Substitutions in a minibinder against a Holliday junction resolvase

The target is the Holliday junction resolvase from Nanoarchaeota.

Target sequence: MANNYKIGYYYERKVKSILEKQGYTTWRTPGSHSPIDIIALSRDGKIKLIQVKRNRKKIKLHNINYMDLYQLYNLVKYYEKSQNIDIEVWIFNENNLDIYNKNDILNIKNAISLQS

Starting binder sequence: MSEQSKLAVEVMFQLLDIFFPLFPDKPEFQFEVLKDVAKIFKSGPELMLKLRDRYLKANDEEKVELIDEYAEEVEKKENQ

A model of the two together, with the target as the first chain:
């Protein structure tokens, strides 16, 4: 229990550190039903809504939990026309960080169609 | 109104559109974010917090009035 909390917090801190070095202000979100773990704001008003995932084995966006993917897709549709709000999934695996954005989530239509 | 003030207004209302659907029951988090944004854009955090409650209950016409009210207050503080 304590180890899982510490591991999740570590990767969220790592995301925050990466973004803060790029000039973003970042916040960890509180526990909620929301799929978003971090909000980031740039000095030019761009906002990123970020889900952070950690997996020991390499996974891709379509491999994440169905409910998370469904919630992320609905969120992307809600902000689809926004030029200033993006949604990202940051997946840390053992040797790699993969970052997926709004367009990547929209393009998972086969997975969304089979589950909706 | 300055470019920084225009950006502050836009960012505030984008964050309100994030808070309402995603974090409606987390007012302390919303207030923390808005206070930090006020510091970034050197605007009045107390006004942001008061307007947040009104904005979330407002219809579309009232929201426009609140945007104008906030923009006026940001401009006033820049001229002090």
């Amino acid at each position: 229990m304590a180890n899982n909390y510490k591991i999740g917090y570590y990767y969220e801190r790592k995301v925050k550190s990466i973004l803060e070095k790029q000039g973003y202000t970042t916040w960890r979100t509180p526990g909620s039903h929301s799929p978003i773990d971090i909000i980031a704001l740039s000095r030019d008003g761009k906002i990123k809504l970020i889900q952070v995932k950690r997996n020991r084995k390499k996974i891709k966006l379509h491999n994440i939990n169905y409910m998370d993917l469904y919630q992320l897709y609905n969120l992307v549709k809600y902000y689809e026309k926004s030029q200033n709000i993006d949604i990202e999934v940051w997946i840390f695996n053992e040797n790699n960080l993969d970052i997926y954005n709004k367009n990547d989530i929209l393009n998972i239509k086969n997975a969304i169609s089979l589950q909706s | 109104m300055s470019e920084q003030s225009k950006l502050a207004v836009e960012v505030m209302f984008q964050l309100l559109d994030i808070f309402f659907p995603l974090f409606p029951d987390k007012p302390e988090f919303q207030f923390e974010v808005l206070k930090d944004v006020a510091k970034i854009f050197k605007s009045g955090p107390e006004l942001m917090l008061k307007l947040r409650d009104r904005y979330l209950k407002a219809n579309d016409e009232e929201k426009v009035e609140l945007i104008d009210e906030y923009a006026e207050e940001v401009e006033k503080k820049e001229n002090q």

All structures and binding outcomes here are computer predictions, not measurements.

When Phe23Arg + Glu32Ser + Asp36Asn is applied to the starting binder, binding is predicted to weaken greatly. Beforehand, the loop residue Phe23 rests against target Thr29, Pro30 and Ser34, while in helix 2 Asp36 hydrogen-bonds to target Trp27 and Glu32 grazes it. The variant cannot be placed reliably, and no single substitution can be blamed.

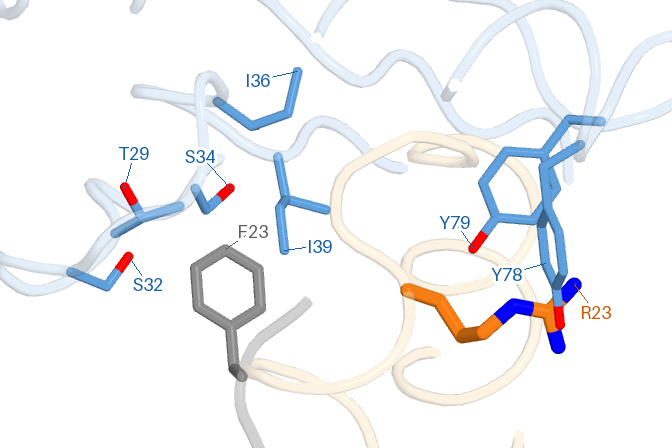
Phe23Arg overlaid on the earlier pose, with the old side chain gray, the new one orange, and target residues including Thr29 and Ser34 blue. Dashes in these pictures mark polar contacts in a single prediction; the description keeps to bonds found in a majority of the models.

The likely effect of Leu15Gln + Phe29Leu + Asp36His is that predicted binding gets much weaker. Originally, Leu15 in helix 1 meets target Ile47, and Phe29 in helix 2 covers target Trp27 through Pro30 and Ile39. Reducing this hydrophobic surface or disturbing Asp36's hydrogen bond could be responsible, but there is no dependable pose to check.

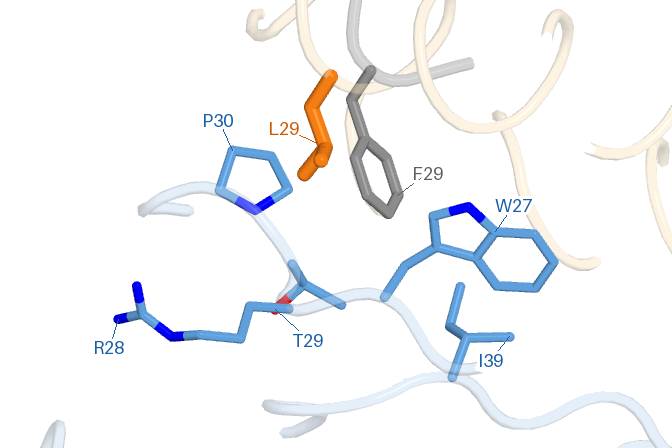
Phe29Leu overlaid on the earlier pose, near target Trp27, Pro30 and Ile39.

Binding-wise, the Pro21Lys + Phe41Tyr + Gly44Asp variant is predicted to be improved. Pro21 in helix 1 only brushes target Tyr79, whereas Lys21 lies against target Leu75 and Tyr78. Tyr41 in helix 2 touches the target lightly, and the binder's Asp44 makes no lasting contact. Elsewhere, binder Gln14, Asp17 and Leu22 gain contacts. The reach of lysine may help, though its effect is not isolated. All three substitutions are carried forward.

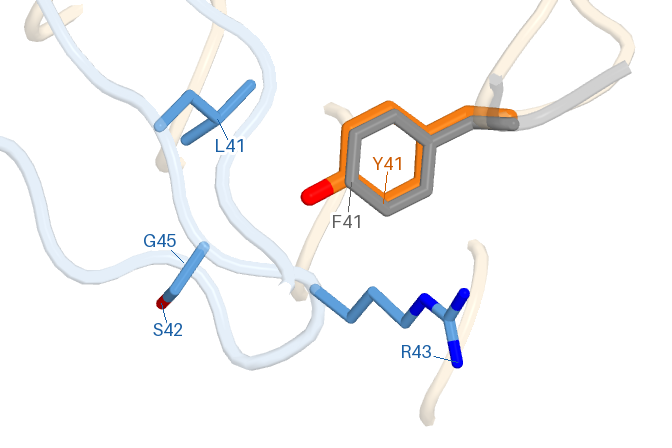
Phe41Tyr beside target Leu41, Ser42, Arg43 and Gly45.

In the presence of Leu15Ile, modelled binding appears diminished. Both side chains meet target Ile47, but binder Gln14 and Ile18 lose target Ile85, and Gln14 bonds to target Asn84 instead. Branching closer to the backbone may shift how helix 1 sits.

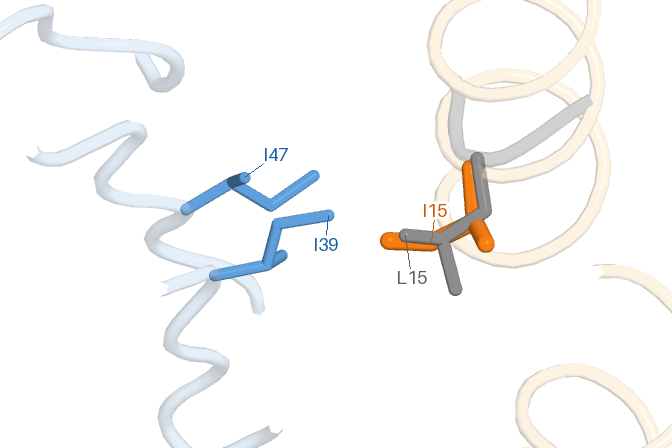
Leu15Ile beside target Ile39 and Ile47.

The computed effect of Gln14Asn on binding is about neutral. The shorter amide in helix 1 still reaches target Ile85, which suggests some tolerance for length. The best design so far keeps Gln14.

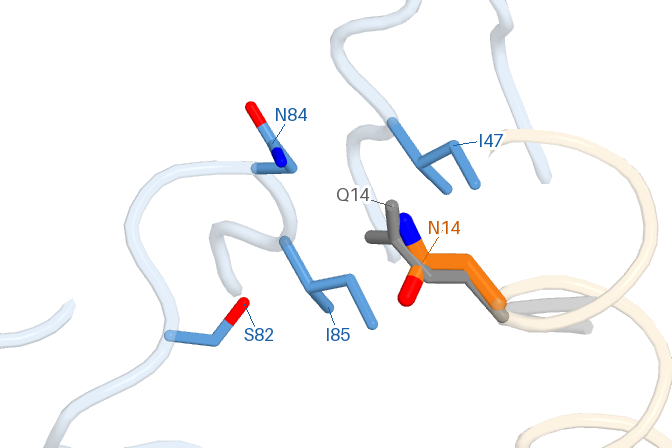
Gln14Asn near target Ile47, Asn84 and Ile85.

For Glu10Gln + Leu15Tyr + Lys26Met, we'd expect binding to be much weaker than that of the best design so far. Tyr15 extends beyond target Ile47 to Trp27, Ile39 and Leu41 and bonds to the Ala40 backbone. Met26 keeps target Pro30 and adds Ser32, while position 10 loses a faint contact with target Asn84. Binder Gln14 and Ile18 come off target Ile85, and binder Phe23 off target Pro30, so the new contacts may come at the expense of the existing fit.

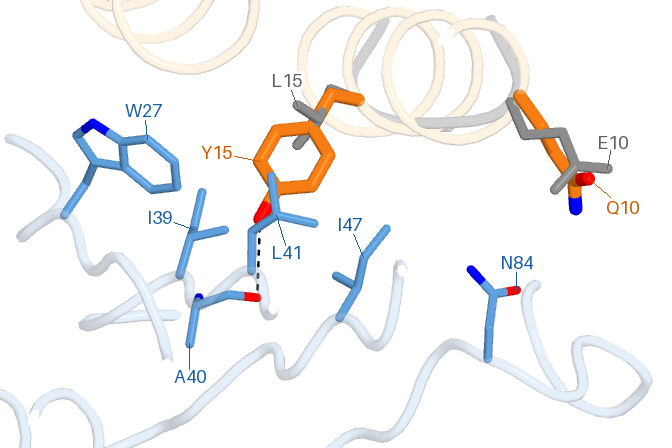
Leu15Tyr and Glu10Gln with target Trp27, Ala40, Ile47 and Asn84.

When Phe23Glu is applied, binding is expected to weaken sharply. The ring that lay against target Thr29, Pro30 and Ser34 gives way to a carboxylate, and no reliable pose results. This lone substitution suggests that the binder's loop depends on that ring's packing.

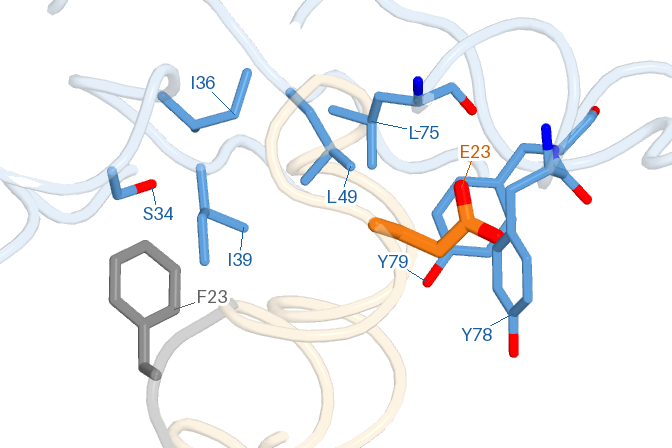
Phe23Glu overlaid on the earlier pose, near target Ser34, Ile36 and Leu75.

The likely effect of Val33Phe is weaker predicted binding. The larger side chain in helix 2 keeps target Trp27 and adds Ile39, but binder Phe29 loses those same two residues. The two rings seem to compete for one surface. Binder Asp17 also loses a hydrogen bond to target Tyr78.

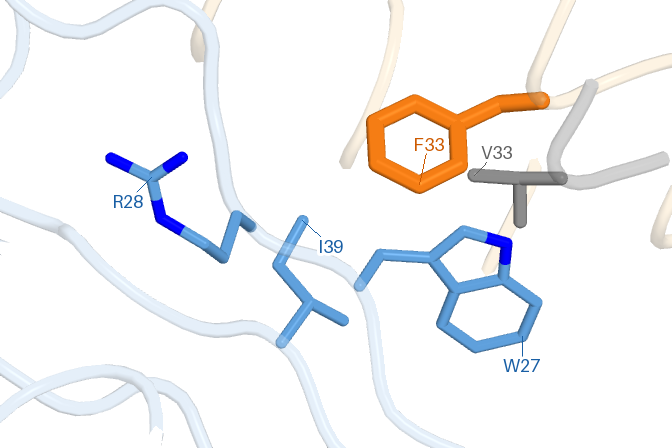
Val33Phe beside target Trp27, Arg28 and Ile39.

Binding-wise, the Phe29Arg variant is predicted to be severely impaired. Phe29 sits against target Trp27, Thr29, Pro30 and Ile39, whereas Arg29 finds no stable partner and the binder adopts another pose. This largely nonpolar patch probably accommodates a charge poorly.

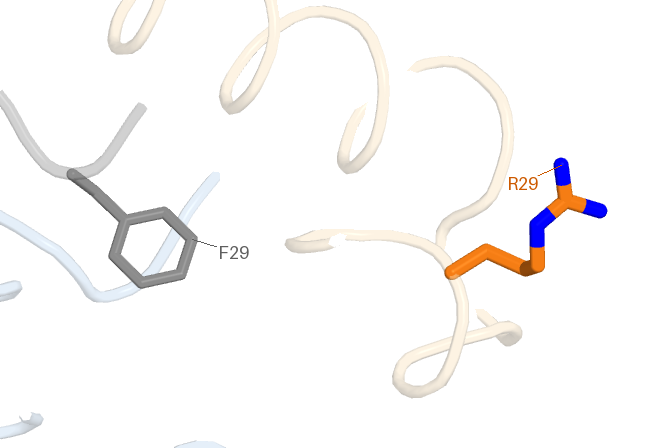
Phe29Arg with the old binder overlaid on the new pose and no target residue near enough to draw.

In the presence of Val11Leu + Ile40Gln + Tyr41Pro, modelled binding appears greatly diminished. Leu11 in helix 1 keeps target Leu41 and trades Gly45 for Ile47. Gln40 loses target Thr25, Pro41 loses the tyrosine's light contacts, and binder Leu7 leaves target Asp44. Proline may distort helix 2, although the three effects cannot be separated.

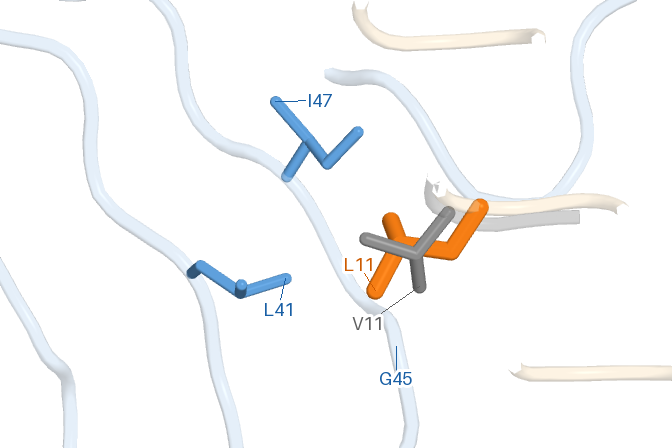
Val11Leu beside target Leu41, Gly45 and Ile47.

The computed effect of Gln4Glu on binding is favorable. Gln4, early in helix 1, has no consistent partner, but Glu4 forms a salt bridge with target Arg43. The side chains are similar in size, so the negative charge probably explains the gain. This step gives the new best design so far.

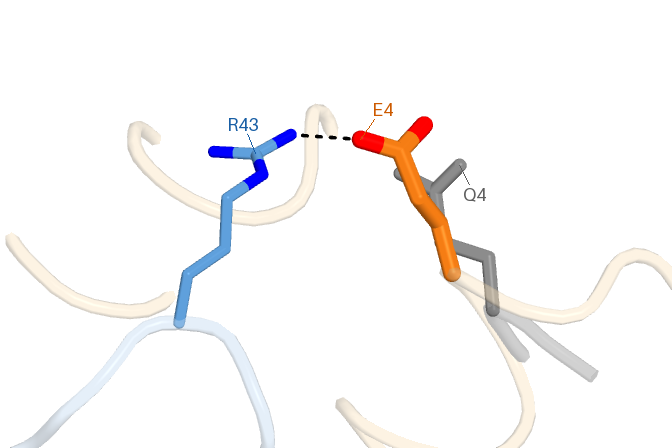
Gln4Glu beside target Arg43.

For Tyr41Phe, we'd expect weaker binding than with the best design so far. Tyr41 now hydrogen-bonds to the backbone of target Arg43. Phenylalanine rests on target Leu41 and Arg43 but lacks the hydroxyl, and the links from binder Glu4 and Ile40 to Arg43 also disappear. The tyrosine plausibly holds this polar network together.

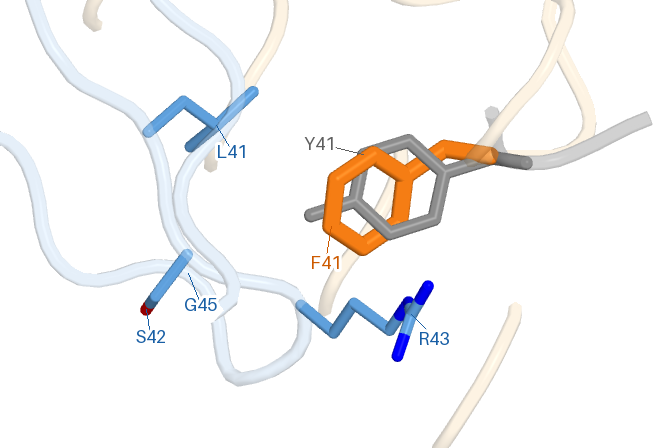
Tyr41Phe beside target Leu41, Ser42, Arg43 and Gly45.

When Ile18Leu + Ile40Asp + Tyr41Phe is applied, predicted binding weakens greatly. Ile18 in helix 1 touches target Ile47, Leu49 and Ile85, of which Leu18 retains only Leu49. Asp40 bonds to target Thr25 and pairs with Arg43, but the Glu4 salt bridge and Tyr41 hydrogen bond are lost. The new polar contacts apparently cannot offset the losses.

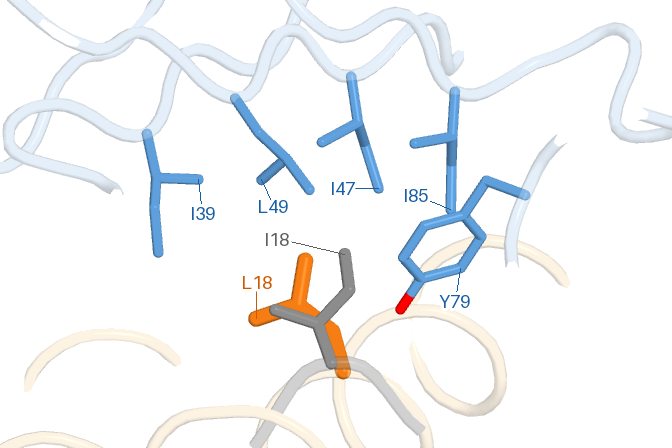
Ile18Leu among target Ile47, Leu49 and Ile85.

The likely effect of Phe29Tyr is that computed binding gets far weaker. Tyr29 bonds to the backbone of target Arg28 and stays on Thr29 and Pro30, but leaves Trp27 and Ile39. Binder Lys26 also loses its bond to the backbone of target Gly31. Satisfying the hydroxyl may draw the ring out of its hydrophobic seat.

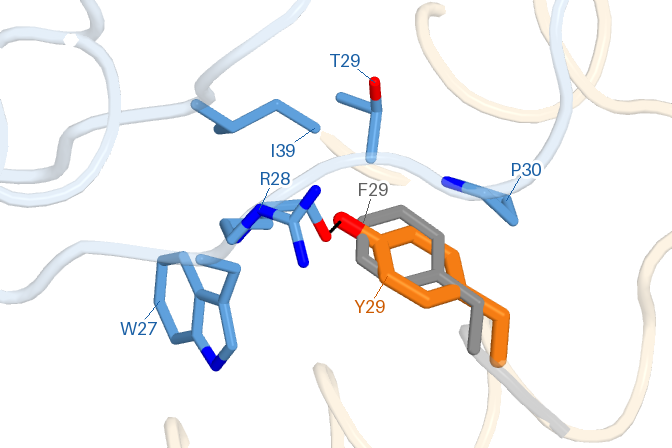
Phe29Tyr among target Trp27, Arg28, Pro30 and Ile39.

Binding-wise, the Leu7Glu variant is predicted to be badly impaired. Leu7 in helix 1 leans on target Asp44, while Glu7 has no settled contact, and binder Glu4 and Ile40 lose their bonds to target Arg43. Repulsion between the new glutamate and the target's aspartate is a plausible cause.

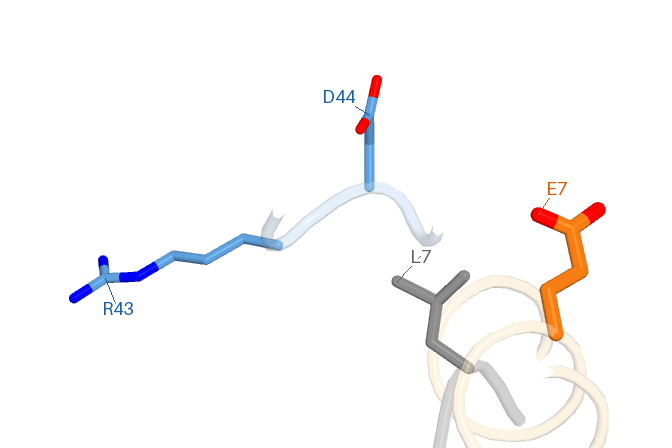
Leu7Glu near target Arg43 and Asp44.

In the presence of Phe23His, modelled binding appears much diminished. Phenylalanine contacts target Thr29, Pro30 and Ser34, but the histidine variant yields no trustworthy placement. A smaller, more polar ring seems insufficient, consistent with the arginine and glutamate variants.

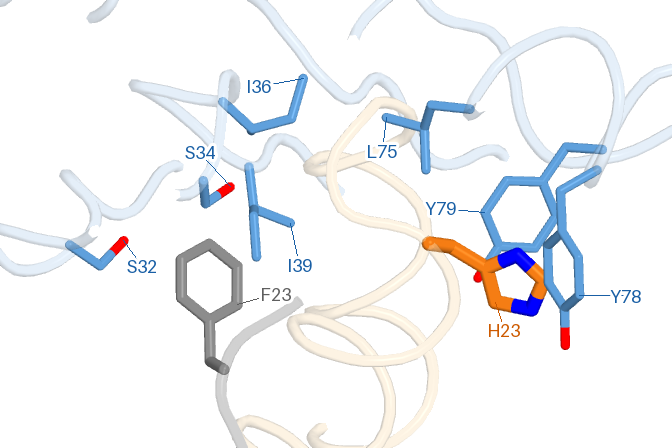
Phe23His overlaid on the earlier pose, near target Ser34, Ile36 and Tyr79.

The predicted effect of Leu15Phe + Ile18Tyr + Asp36Glu on binding is strongly detrimental. Phe15 adds target Trp27 and Ile39, but Tyr18 leaves target Ile47, Leu49 and Ile85 for Tyr79, and Glu36 touches target Trp27 without the hydrogen bond. Binder Glu4, Leu7 and Val11 also lose contacts, suggesting that the bulkier rings displace helix 1.

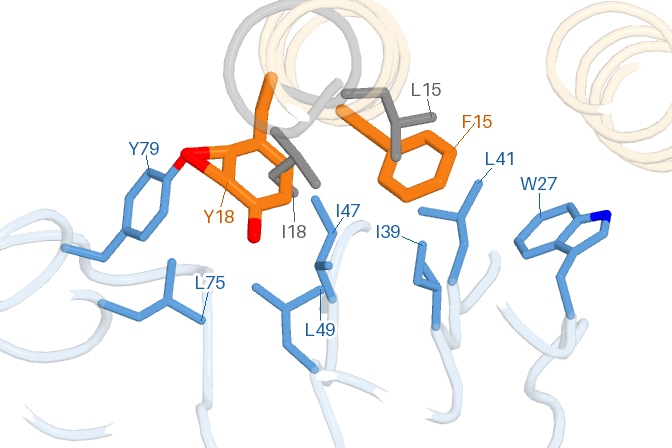
Ile18Tyr and Leu15Phe with target Trp27, Ile39, Ile47 and Tyr79.

The best design overall carries Gln4Glu + Pro21Lys + Phe41Tyr + Gly44Asp. It is predicted to bind far better than the starting binder, with a confidently modelled interface.

Final binder sequence: MSEESKLAVEVMFQLLDIFFKLFPDKPEFQFEVLKDVAKIYKSDPELMLKLRDRYLKANDEEKVELIDEYAEEVEKKENQ

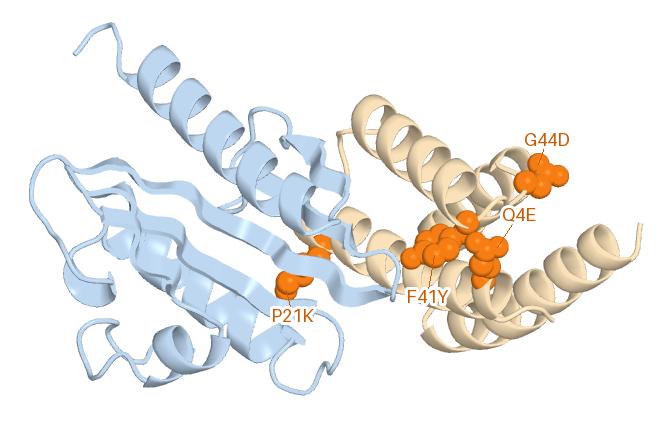
The final complex, with the target pale blue, the binder pale orange and the substituted side chains as orange spheres.

The predictions favor a closely fitted hydrophobic center: binder Phe23 and Phe29 around target Thr29 and Pro30, Val33 on target Trp27, and Leu15 and Ile18 on target Ile47. At the edge, they favor an acidic residue at binder position 4 and tyrosine at 41, engaging the side chain and backbone of target Arg43, with leucine at 7 beside target Asp44. Lys21 against target Leu75 and Tyr78 and Asp36 bonded to target Trp27 belong to the favored interface, though neither is tested alone. Position 14 accepts either amide.

The predictions argue against polar or charged replacements at binder positions 23 and 29, an acid at 7, isoleucine at 15 and a bulky ring at 33. Aromatic residues at 15 and 18 also fare poorly, though only tried in combination. Extra contacts tend not to help when they displace those that neighboring residues already make.